The nanobody covers a stretch of β-strand surface on GrlR, a negative regulator of type III secretion from Rhodopseudomonas. This surface mixes acidic and basic side chains with a patch of valine, leucine, tyrosine and serine. Nothing here is measured: the structures are computed, and every binding outcome is inferred from them.

Target sequence: MTNCLRGFYTAEFETARKKAHGVVMLQDGQIRGGDSSFAYVGSYTQDGARVFGNLRGTRHANADHPDHYSVFGIDPVDVDFDGVASDGYVSIEGSARETPSLSMRALLKRIGD

Starting nanobody: QVQLQESGGGLVQPGSSLRLSCAASGFEFDMYYMHWVRQAPGKGPEWVSIIGLLRGITNYATSVKGRFSISRDNPSKTLYLQMNSLRPEDSAVYYCARDAFFDSSSYYYGYFDYRGQGTQVTVSS

Predicted complex (target, then binder):
């Protein structure tokens, strides 16, 4: 049986446009988290070490600060992703539906339950 | 321990094709982006290509785009580089490399923490 993904993670995201850092909780197929500008709500499915799903980023902070952009340069953003989980890490790649040519990489690192 | 072993190089004429292979062991191969990097005599290393995970995200140096194709086979833990329409300027030692992932020094080229010993490609008439 594969390891359960449930837990609290730091998240590092990047695209060609910028990098961002946030936190996420993974539990029972649900994703909840955020960074200083965006709230993350989504879902995942785990099949062995493979993880895939969707996440919606919605702004919760004032847009007049230049460093409050999403890594895709849009909001709200819907991200479809796939990833591989191992030993408390989840290595992820994905794209936003609104900018499908802009690839995203992410790394989740488990820091708690 | 991480091991990467390149093979498939050789001496070929301009316009020929070669397929390089890189056998990986000692780590969770399918978790890592992988690169090809090359180094010609008397020059610094040149990034060639990167491949991602399940989505098959790829990117290439401008000098090889349209001629080279990176691929991977996760069950066999093998990385490939298909090189078509080879030119004399493609002559180099080719290395596969494991991406360091989110190292701040190289976003799109990746910063790698391990590479193999390389395989020589020589394109001449």
């Amino acid at each position: 049986m594969t390891n359960c993904l449930r837990g609290f993670y730091t998240a590092e995201f990047e695209t060609a446009r910028k990098k961002a850092h946030g936190v996420v909780m993974l539990q029972d197929g649900q994703i909840r988290g955020g960074d200083s500008s965006f709230a993350y709500v989504g879902s995942y499915t785990q099949d062995g070490a493979r993880v895939f799903g969707n996440l919606r980023g919605t702004r919760h902070a004032n847009a007049d600060h230049p460093d409050h952009y999403s890594v895709f340069g849009i909001d709200p953003v819907d991200v479809d992703f796939d990833g591989v989980a191992s030993d408390g890490y989840v290595s992820i790649e994905g794209s936003a539906r609104e900018t499908p040519s802009l690839s995203m990489r992410a790394l989740l690192k488990r820091i708690g339950d | 321990q991480v091991q990467l072993q390149e093979s498939g190089g050789g001496l070929v004429q301009p316009g020929s094709s070669l397929r390089l292979s890189c056998a990986a062991s000692g780590f969770e191969f399918d978790m890592y982006y992988m690169h090809w990097v090359r180094q010609a005599p008397g020059k610094g290393p040149e990034w060639v290509s990167i491949i991602g995970l399940l989505r098959g995200i790829t990117n290439y140096a401008t000098s090889v785009k349209g001629r080279f194709s990176i691929s991977r086979d996760n069950p066999s833990k093998t990385l490939y580089l298909q090189m078509n329409s080879l030119r004399p300027e493609d002559s180099a030692v080719y290395y596969c490399a494991r991406d360091a992932f989110f190292d701040s020094s190289s976003y799109y080229y990746g910063y790698f923490d391990y590479r193999g010993q390389g395989t020589q490609v020589t394109v001449s008439s």

Residues are numbered sequentially along each chain, without an antibody scheme, and belong to the binder unless assigned to the target. At the start, D30 and M31 of CDR1 rest on target V84, while Y33 reaches target E93 and R105. In CDR2, L53, L54, R55 and I57 gather around target E93. CDR3 pairs D99 with target R105 and lays F101 and F102 over target L107. Each mutant is made from, and compared with, the incumbent, the best design so far.

The first mutant, L53->H with I57->S in CDR2, is predicted to weaken binding. In the incumbent, both side chains lie against target E93, and L53 also touches target S91. The mutant cannot be placed reliably, so its contacts are unknown. Polar replacements may cover this strand less well than aliphatic ones. The starting design stays.

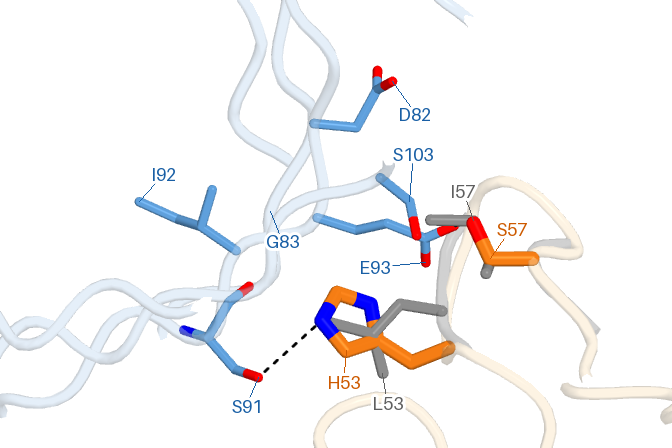
L53->H and I57->S near target S91, E93 and S103, with old side chains gray, new ones orange and target residues blue. Only one of the repeated predictions is pictured each time, with dashes for its possible hydrogen bonds; some don't hold up in repeat predictions, and the text doesn't count them.

Combining R55->N, I57->N and D99->Q is expected to reduce affinity sharply. The incumbent has salt bridges from R55 to target D82 and from D99 to target R105, and neutral amides can reproduce neither. No dependable complex emerges, so lost charge pairing is a likely explanation, though it cannot be separated from the change at I57.

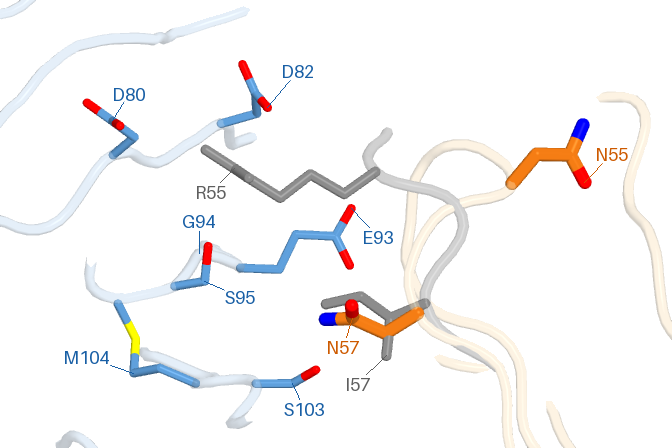
R55->N and I57->N, overlaid on the incumbent's pose, near target D80, D82 and E93.

Y33->F in CDR1, together with Y109->G in CDR3, is predicted to be advantageous. Without its hydroxyl, residue 33 trades a hydrogen bond to target E93 for packing against it, and still meets target R105. L53 gains target I92, while R55 loses a hydrogen bond to the target E93 backbone and F102 leaves target E14. Residue 109 has no lasting contact in either form. A plain ring may fit better, though glycine could also reshape CDR3. Both substitutions are carried forward.

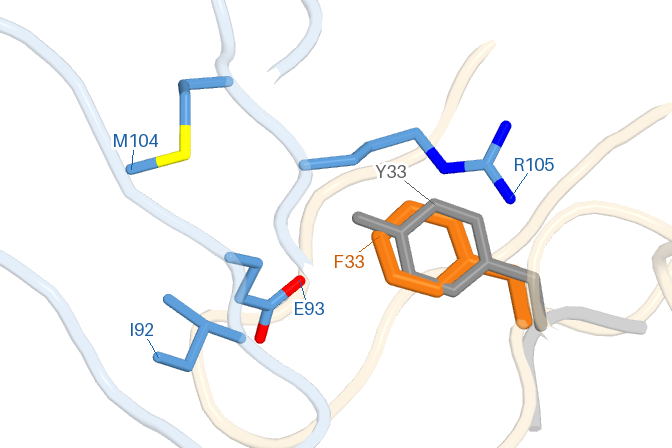
Y33->F beside target I92, E93 and R105.

A mutant carrying D30->L, F33->L and L54->P is predicted to be severely damaging, and its binding geometry is uncertain. In the incumbent, L54 lies against target R50 and D82 and makes a backbone hydrogen bond to target E93. Proline restricts the backbone and might distort this part of CDR2, while leucine at 33 removes the ring against target R105. D30 has only a glancing contact to lose.

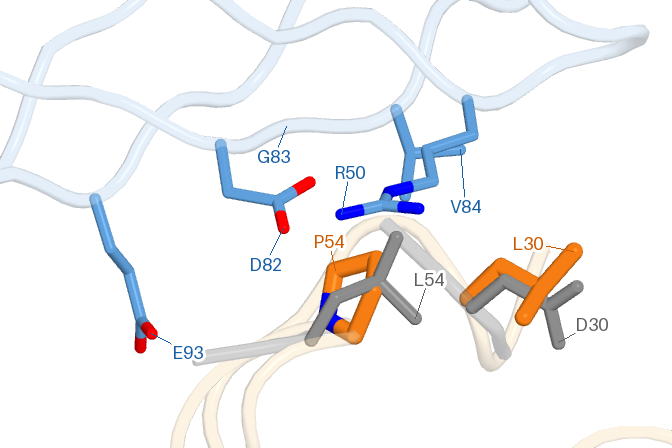
L54->P and D30->L near target R50, D82, V84 and E93.

I57->K with Y107->H is predicted to be tolerated, leaving binding about unchanged. K57 exchanges packing on target E93 and S103 for hydrogen bonds to target S103 and the backbone of target P100. In CDR3, H107 only grazes target E14, where tyrosine sits closely. R55 gains a hydrogen bond to target E93 as L54 loses one. These exchanges may cancel out, and the incumbent stays.

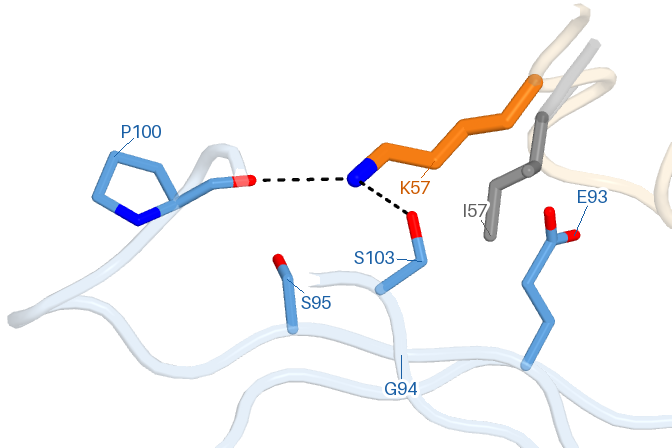
I57->K beside target E93, P100 and S103.

Affinity is expected to fall with R55->H and F101->Q. The incumbent's R55 spans target D80, D82, E93 and G94, and F101 covers target R105, A106 and L107. The mutant has no trustworthy placement. A short, mostly neutral histidine probably cannot keep the salt bridge, and glutamine offers less nonpolar surface than phenylalanine.

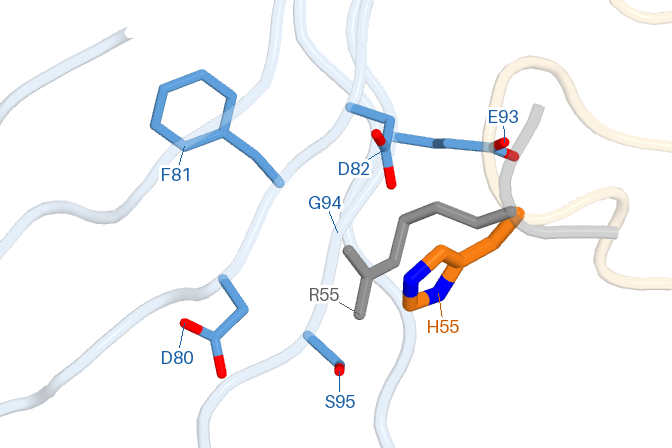
R55->H, overlaid on the incumbent's pose, near target D80, D82 and E93.

Pairing L53->F with Y108->G is predicted to weaken binding. L53 fits against target S91, I92 and E93, while Y108 in CDR3 touches target K19. The ring may be too bulky for the leucine's place, and glycine removes the side chain at 108, but the modelled complex is too uncertain to distinguish these effects.

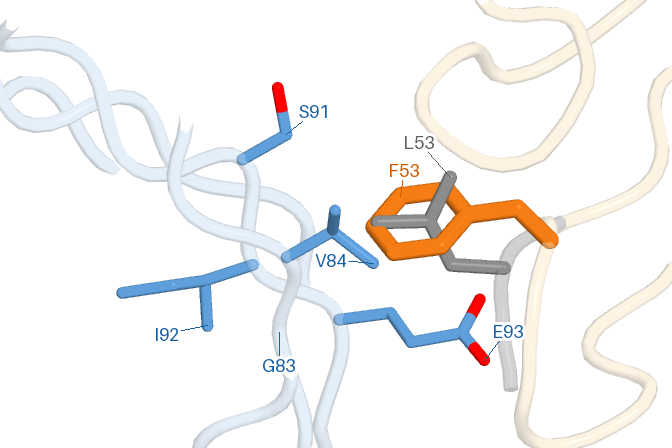
L53->F near target V84, S91, I92 and E93.

At the same positions, L53->K and Y108->S are expected to reduce affinity greatly. Lysine might seem a natural partner for target E93, yet no reliable binding mode appears. One reading is that position 53 needs compact nonpolar packing more than an opposite charge, although losing the tyrosine against target K19 may contribute.

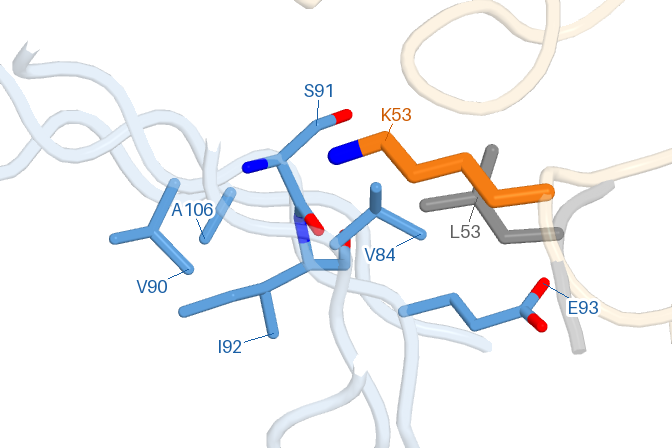
L53->K, overlaid on the incumbent's pose, near target S91, I92 and E93.

In CDR1, D30->L with M31->F is predicted to strengthen binding. L30 settles on target V84, which aspartate only brushes. F31 keeps methionine's contacts with target V84, S86, Y89 and S91, including the backbone hydrogen bond to the last, and adds target V90 and L107. F102 gains target F13 and E14, while F101 loses target R105. The broad ring plausibly fills this largely nonpolar patch better, though the leucine may help too. Both enter the incumbent.

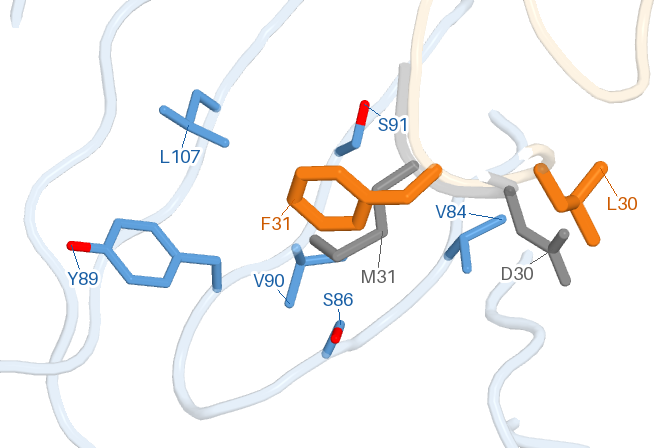
M31->F and D30->L against target V84, Y89, V90 and L107.

The combination E28->R, F33->G and G52->A is predicted to be highly damaging. Beforehand, E28 only skims target S86, and G52 skims target E93. The new contacts cannot be established. Removing the F33 ring probably leaves a gap over target E93 and R105, and an added methyl at 52 could crowd CDR2.

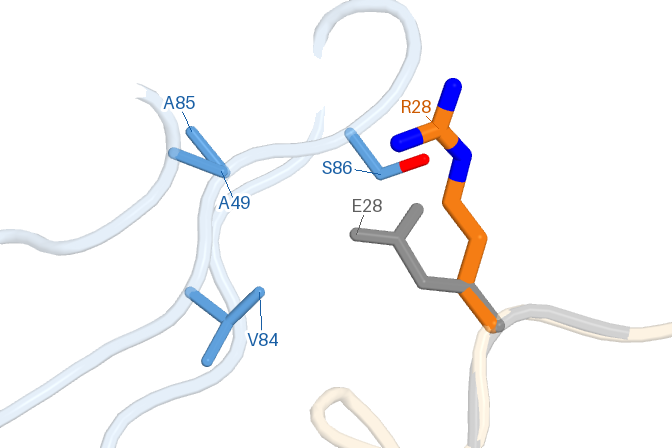
E28->R, overlaid on the incumbent's pose, near target V84, A85 and S86.

With F33->Y, R55->S and Y108->F, binding is predicted to weaken markedly, and no convincing complex forms. Serine is too short to reproduce arginine's reach across target D80 to D82, and it has no charge for the salt bridge. That seems a likely cause, alongside the restored hydroxyl at 33. Y108 has no persistent contact in this incumbent.

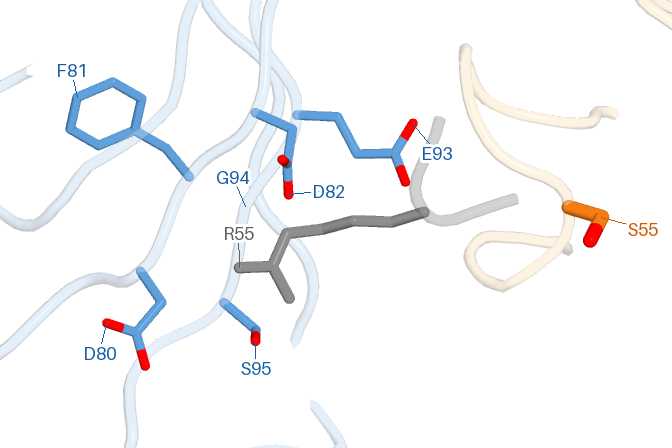
R55->S, overlaid on the incumbent's pose, near target D80, F81 and D82.

E28->T, L30->D and Y111->N together are expected to enhance affinity. The contacts do not explain why: residue 28 still only skims target S86, residue 30 loosens its hold on target V84, and residue 111 in CDR3 has no stable partner before or after. All three are carried forward. The return to aspartate suggests that leucine at 30 is dispensable.

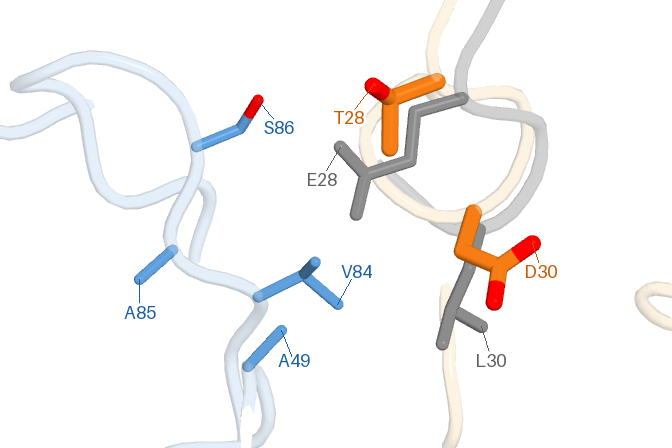
L30->D and E28->T near target V84, A85 and S86.

Introducing D30->G, F31->Y and R55->Y is predicted to be very damaging. The mutant's position on the target is unresolved. Tyrosine at 31 would bring a hydroxyl to the patch around target V84 and V90, and tyrosine at 55 offers bulk without a charge for target D82. Either could be costly, as could a more flexible CDR1.

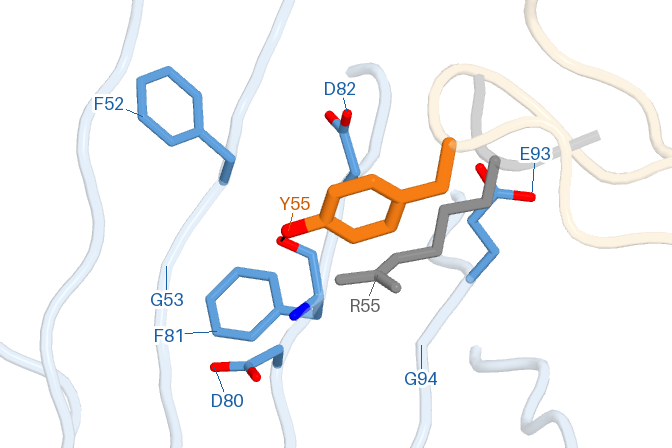
R55->Y near target D80, D82, E93 and G94.

F33->D with L53->Y is expected to reduce affinity steeply. Aspartate would replace a ring that rests on target E93 with a like charge, and tyrosine may crowd target S91 and I92, as phenylalanine might at that position. Both ideas rest on the incumbent's geometry, since the mutant yields no credible arrangement.

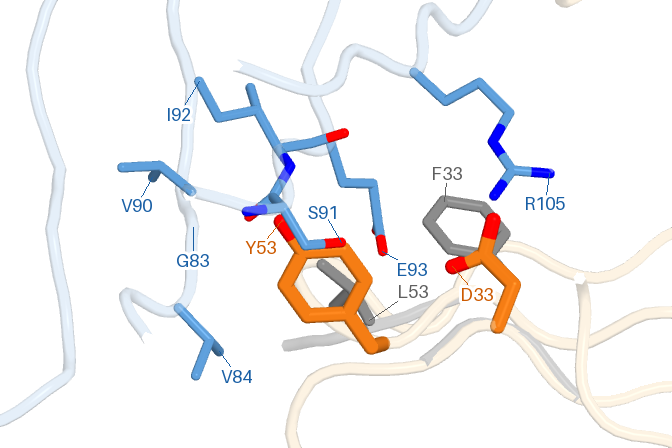
L53->Y and F33->D, overlaid on the incumbent's pose, near target S91, E93 and R105.

The mutant with L54->I and D99->S is predicted to weaken binding greatly. I54 keeps leucine's contacts with target R50 and D82 and adds a backbone hydrogen bond to target E93. S99, however, loses the salt bridge and hardly reaches target R105. F31, F101 and F102 also lose target L107, S91 and E12, respectively. The missing charge pair is the likelier cause, though it is not tested alone.

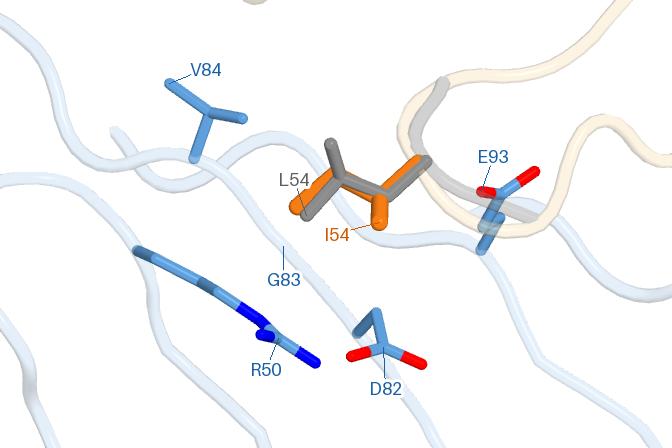
L54->I beside target R50, D82 and E93.

F33->Y, G52->S and R55->S are together predicted to be strongly damaging. Y33 hydrogen bonds to the backbone of target I92, and S52 to target E93. Yet S55 retains only a faint touch on target E93, giving up the salt bridge and the packing around it, and L54 leaves target R50. The new hydrogen bonds apparently cannot make up for what arginine supplies.

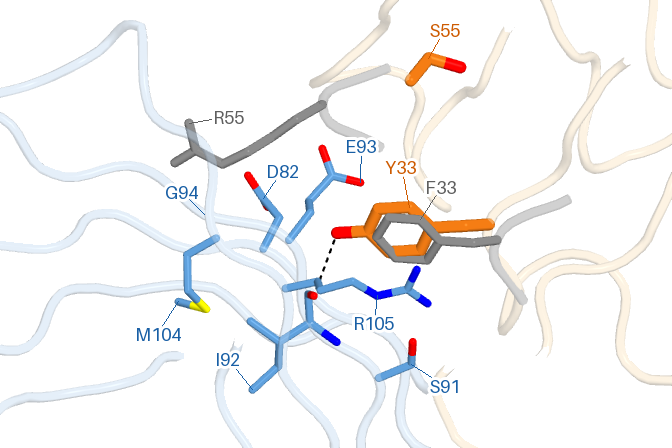
R55->S and F33->Y near target D82, I92, E93 and R105.

A large drop in affinity is expected from F31->M with F101->E. Methionine gives up target V90 and L107, while E101 keeps target L107 but loses target S91 and R105. Glutamate forms no salt bridge with that nearby arginine. Despite new contacts from L54 and Y107, the result suggests that this area prefers aromatic cover.

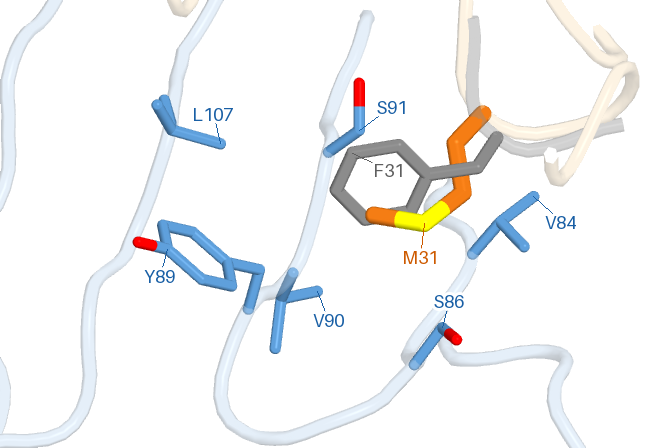
F31->M against target V84, Y89, V90 and L107.

In CDR3, F101->A with F102->V is predicted to weaken binding. A101 scarcely reaches target R105 and L107. F102 spans target E12 to E14 and R105 to L107, whereas V102 touches only target Y89. Y107 gains target S103, but the small side chains seem unable to cover both strands. The incumbent stays.

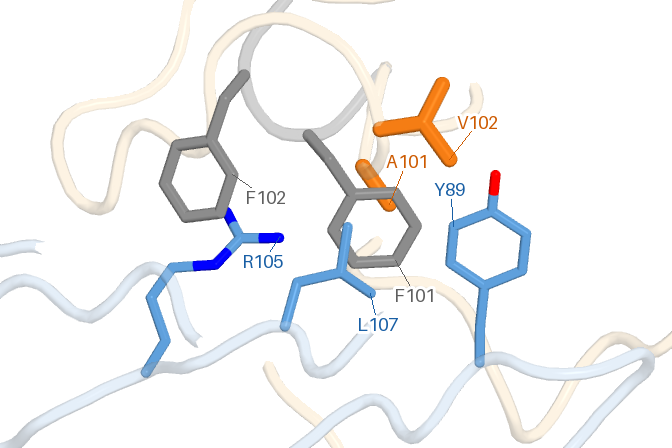
F102->V and F101->A near target Y89, R105 and L107, with the old binder overlaid on the new pose.

The best design overall carries E28->T, M31->F, Y33->F, Y109->G and Y111->N. It is predicted to bind far better than the starting nanobody, with moderate confidence in the modelled interface.

Final nanobody: QVQLQESGGGLVQPGSSLRLSCAASGFTFDFYFMHWVRQAPGKGPEWVSIIGLLRGITNYATSVKGRFSISRDNPSKTLYLQMNSLRPEDSAVYYCARDAFFDSSSYYGGNFDYRGQGTQVTVSS

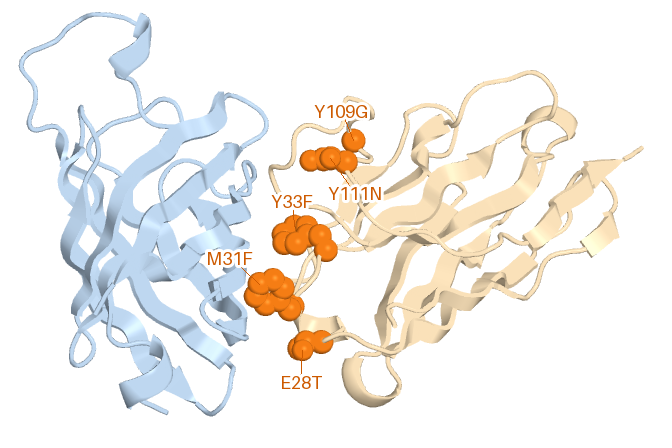
The final complex, with the target pale blue, the binder pale orange and side chains that differ from the start as orange spheres.

The predictions favor a binder that lays aromatic rings across these strands and pairs with the charges beside them. Phenylalanine suits position 31, over target V84, Y89 and V90, and position 33, against target E93 and R105. It also suits 101 and 102, around target R105 and L107. The preferred charge pairs are R55 with target D82 and D99 with target R105. In CDR2, the favored design keeps leucines at 53 and 54, while the backbones of L53, R55, G56 and I57 hydrogen bond to target E93. Positions 28, 30, 57, 107, 109 and 111 appear to allow some variation.

The predictions argue against neutralizing either salt bridge, shrinking the interface phenylalanines or making them polar, and placing a ring or a charge at 53. Extra hydrogen bonds or a nearby opposite charge do not appear to repay the loss of this central packing. Since every mutant combines substitutions, these preferences are inferences from recurring patterns, best supported where several different replacements fare alike.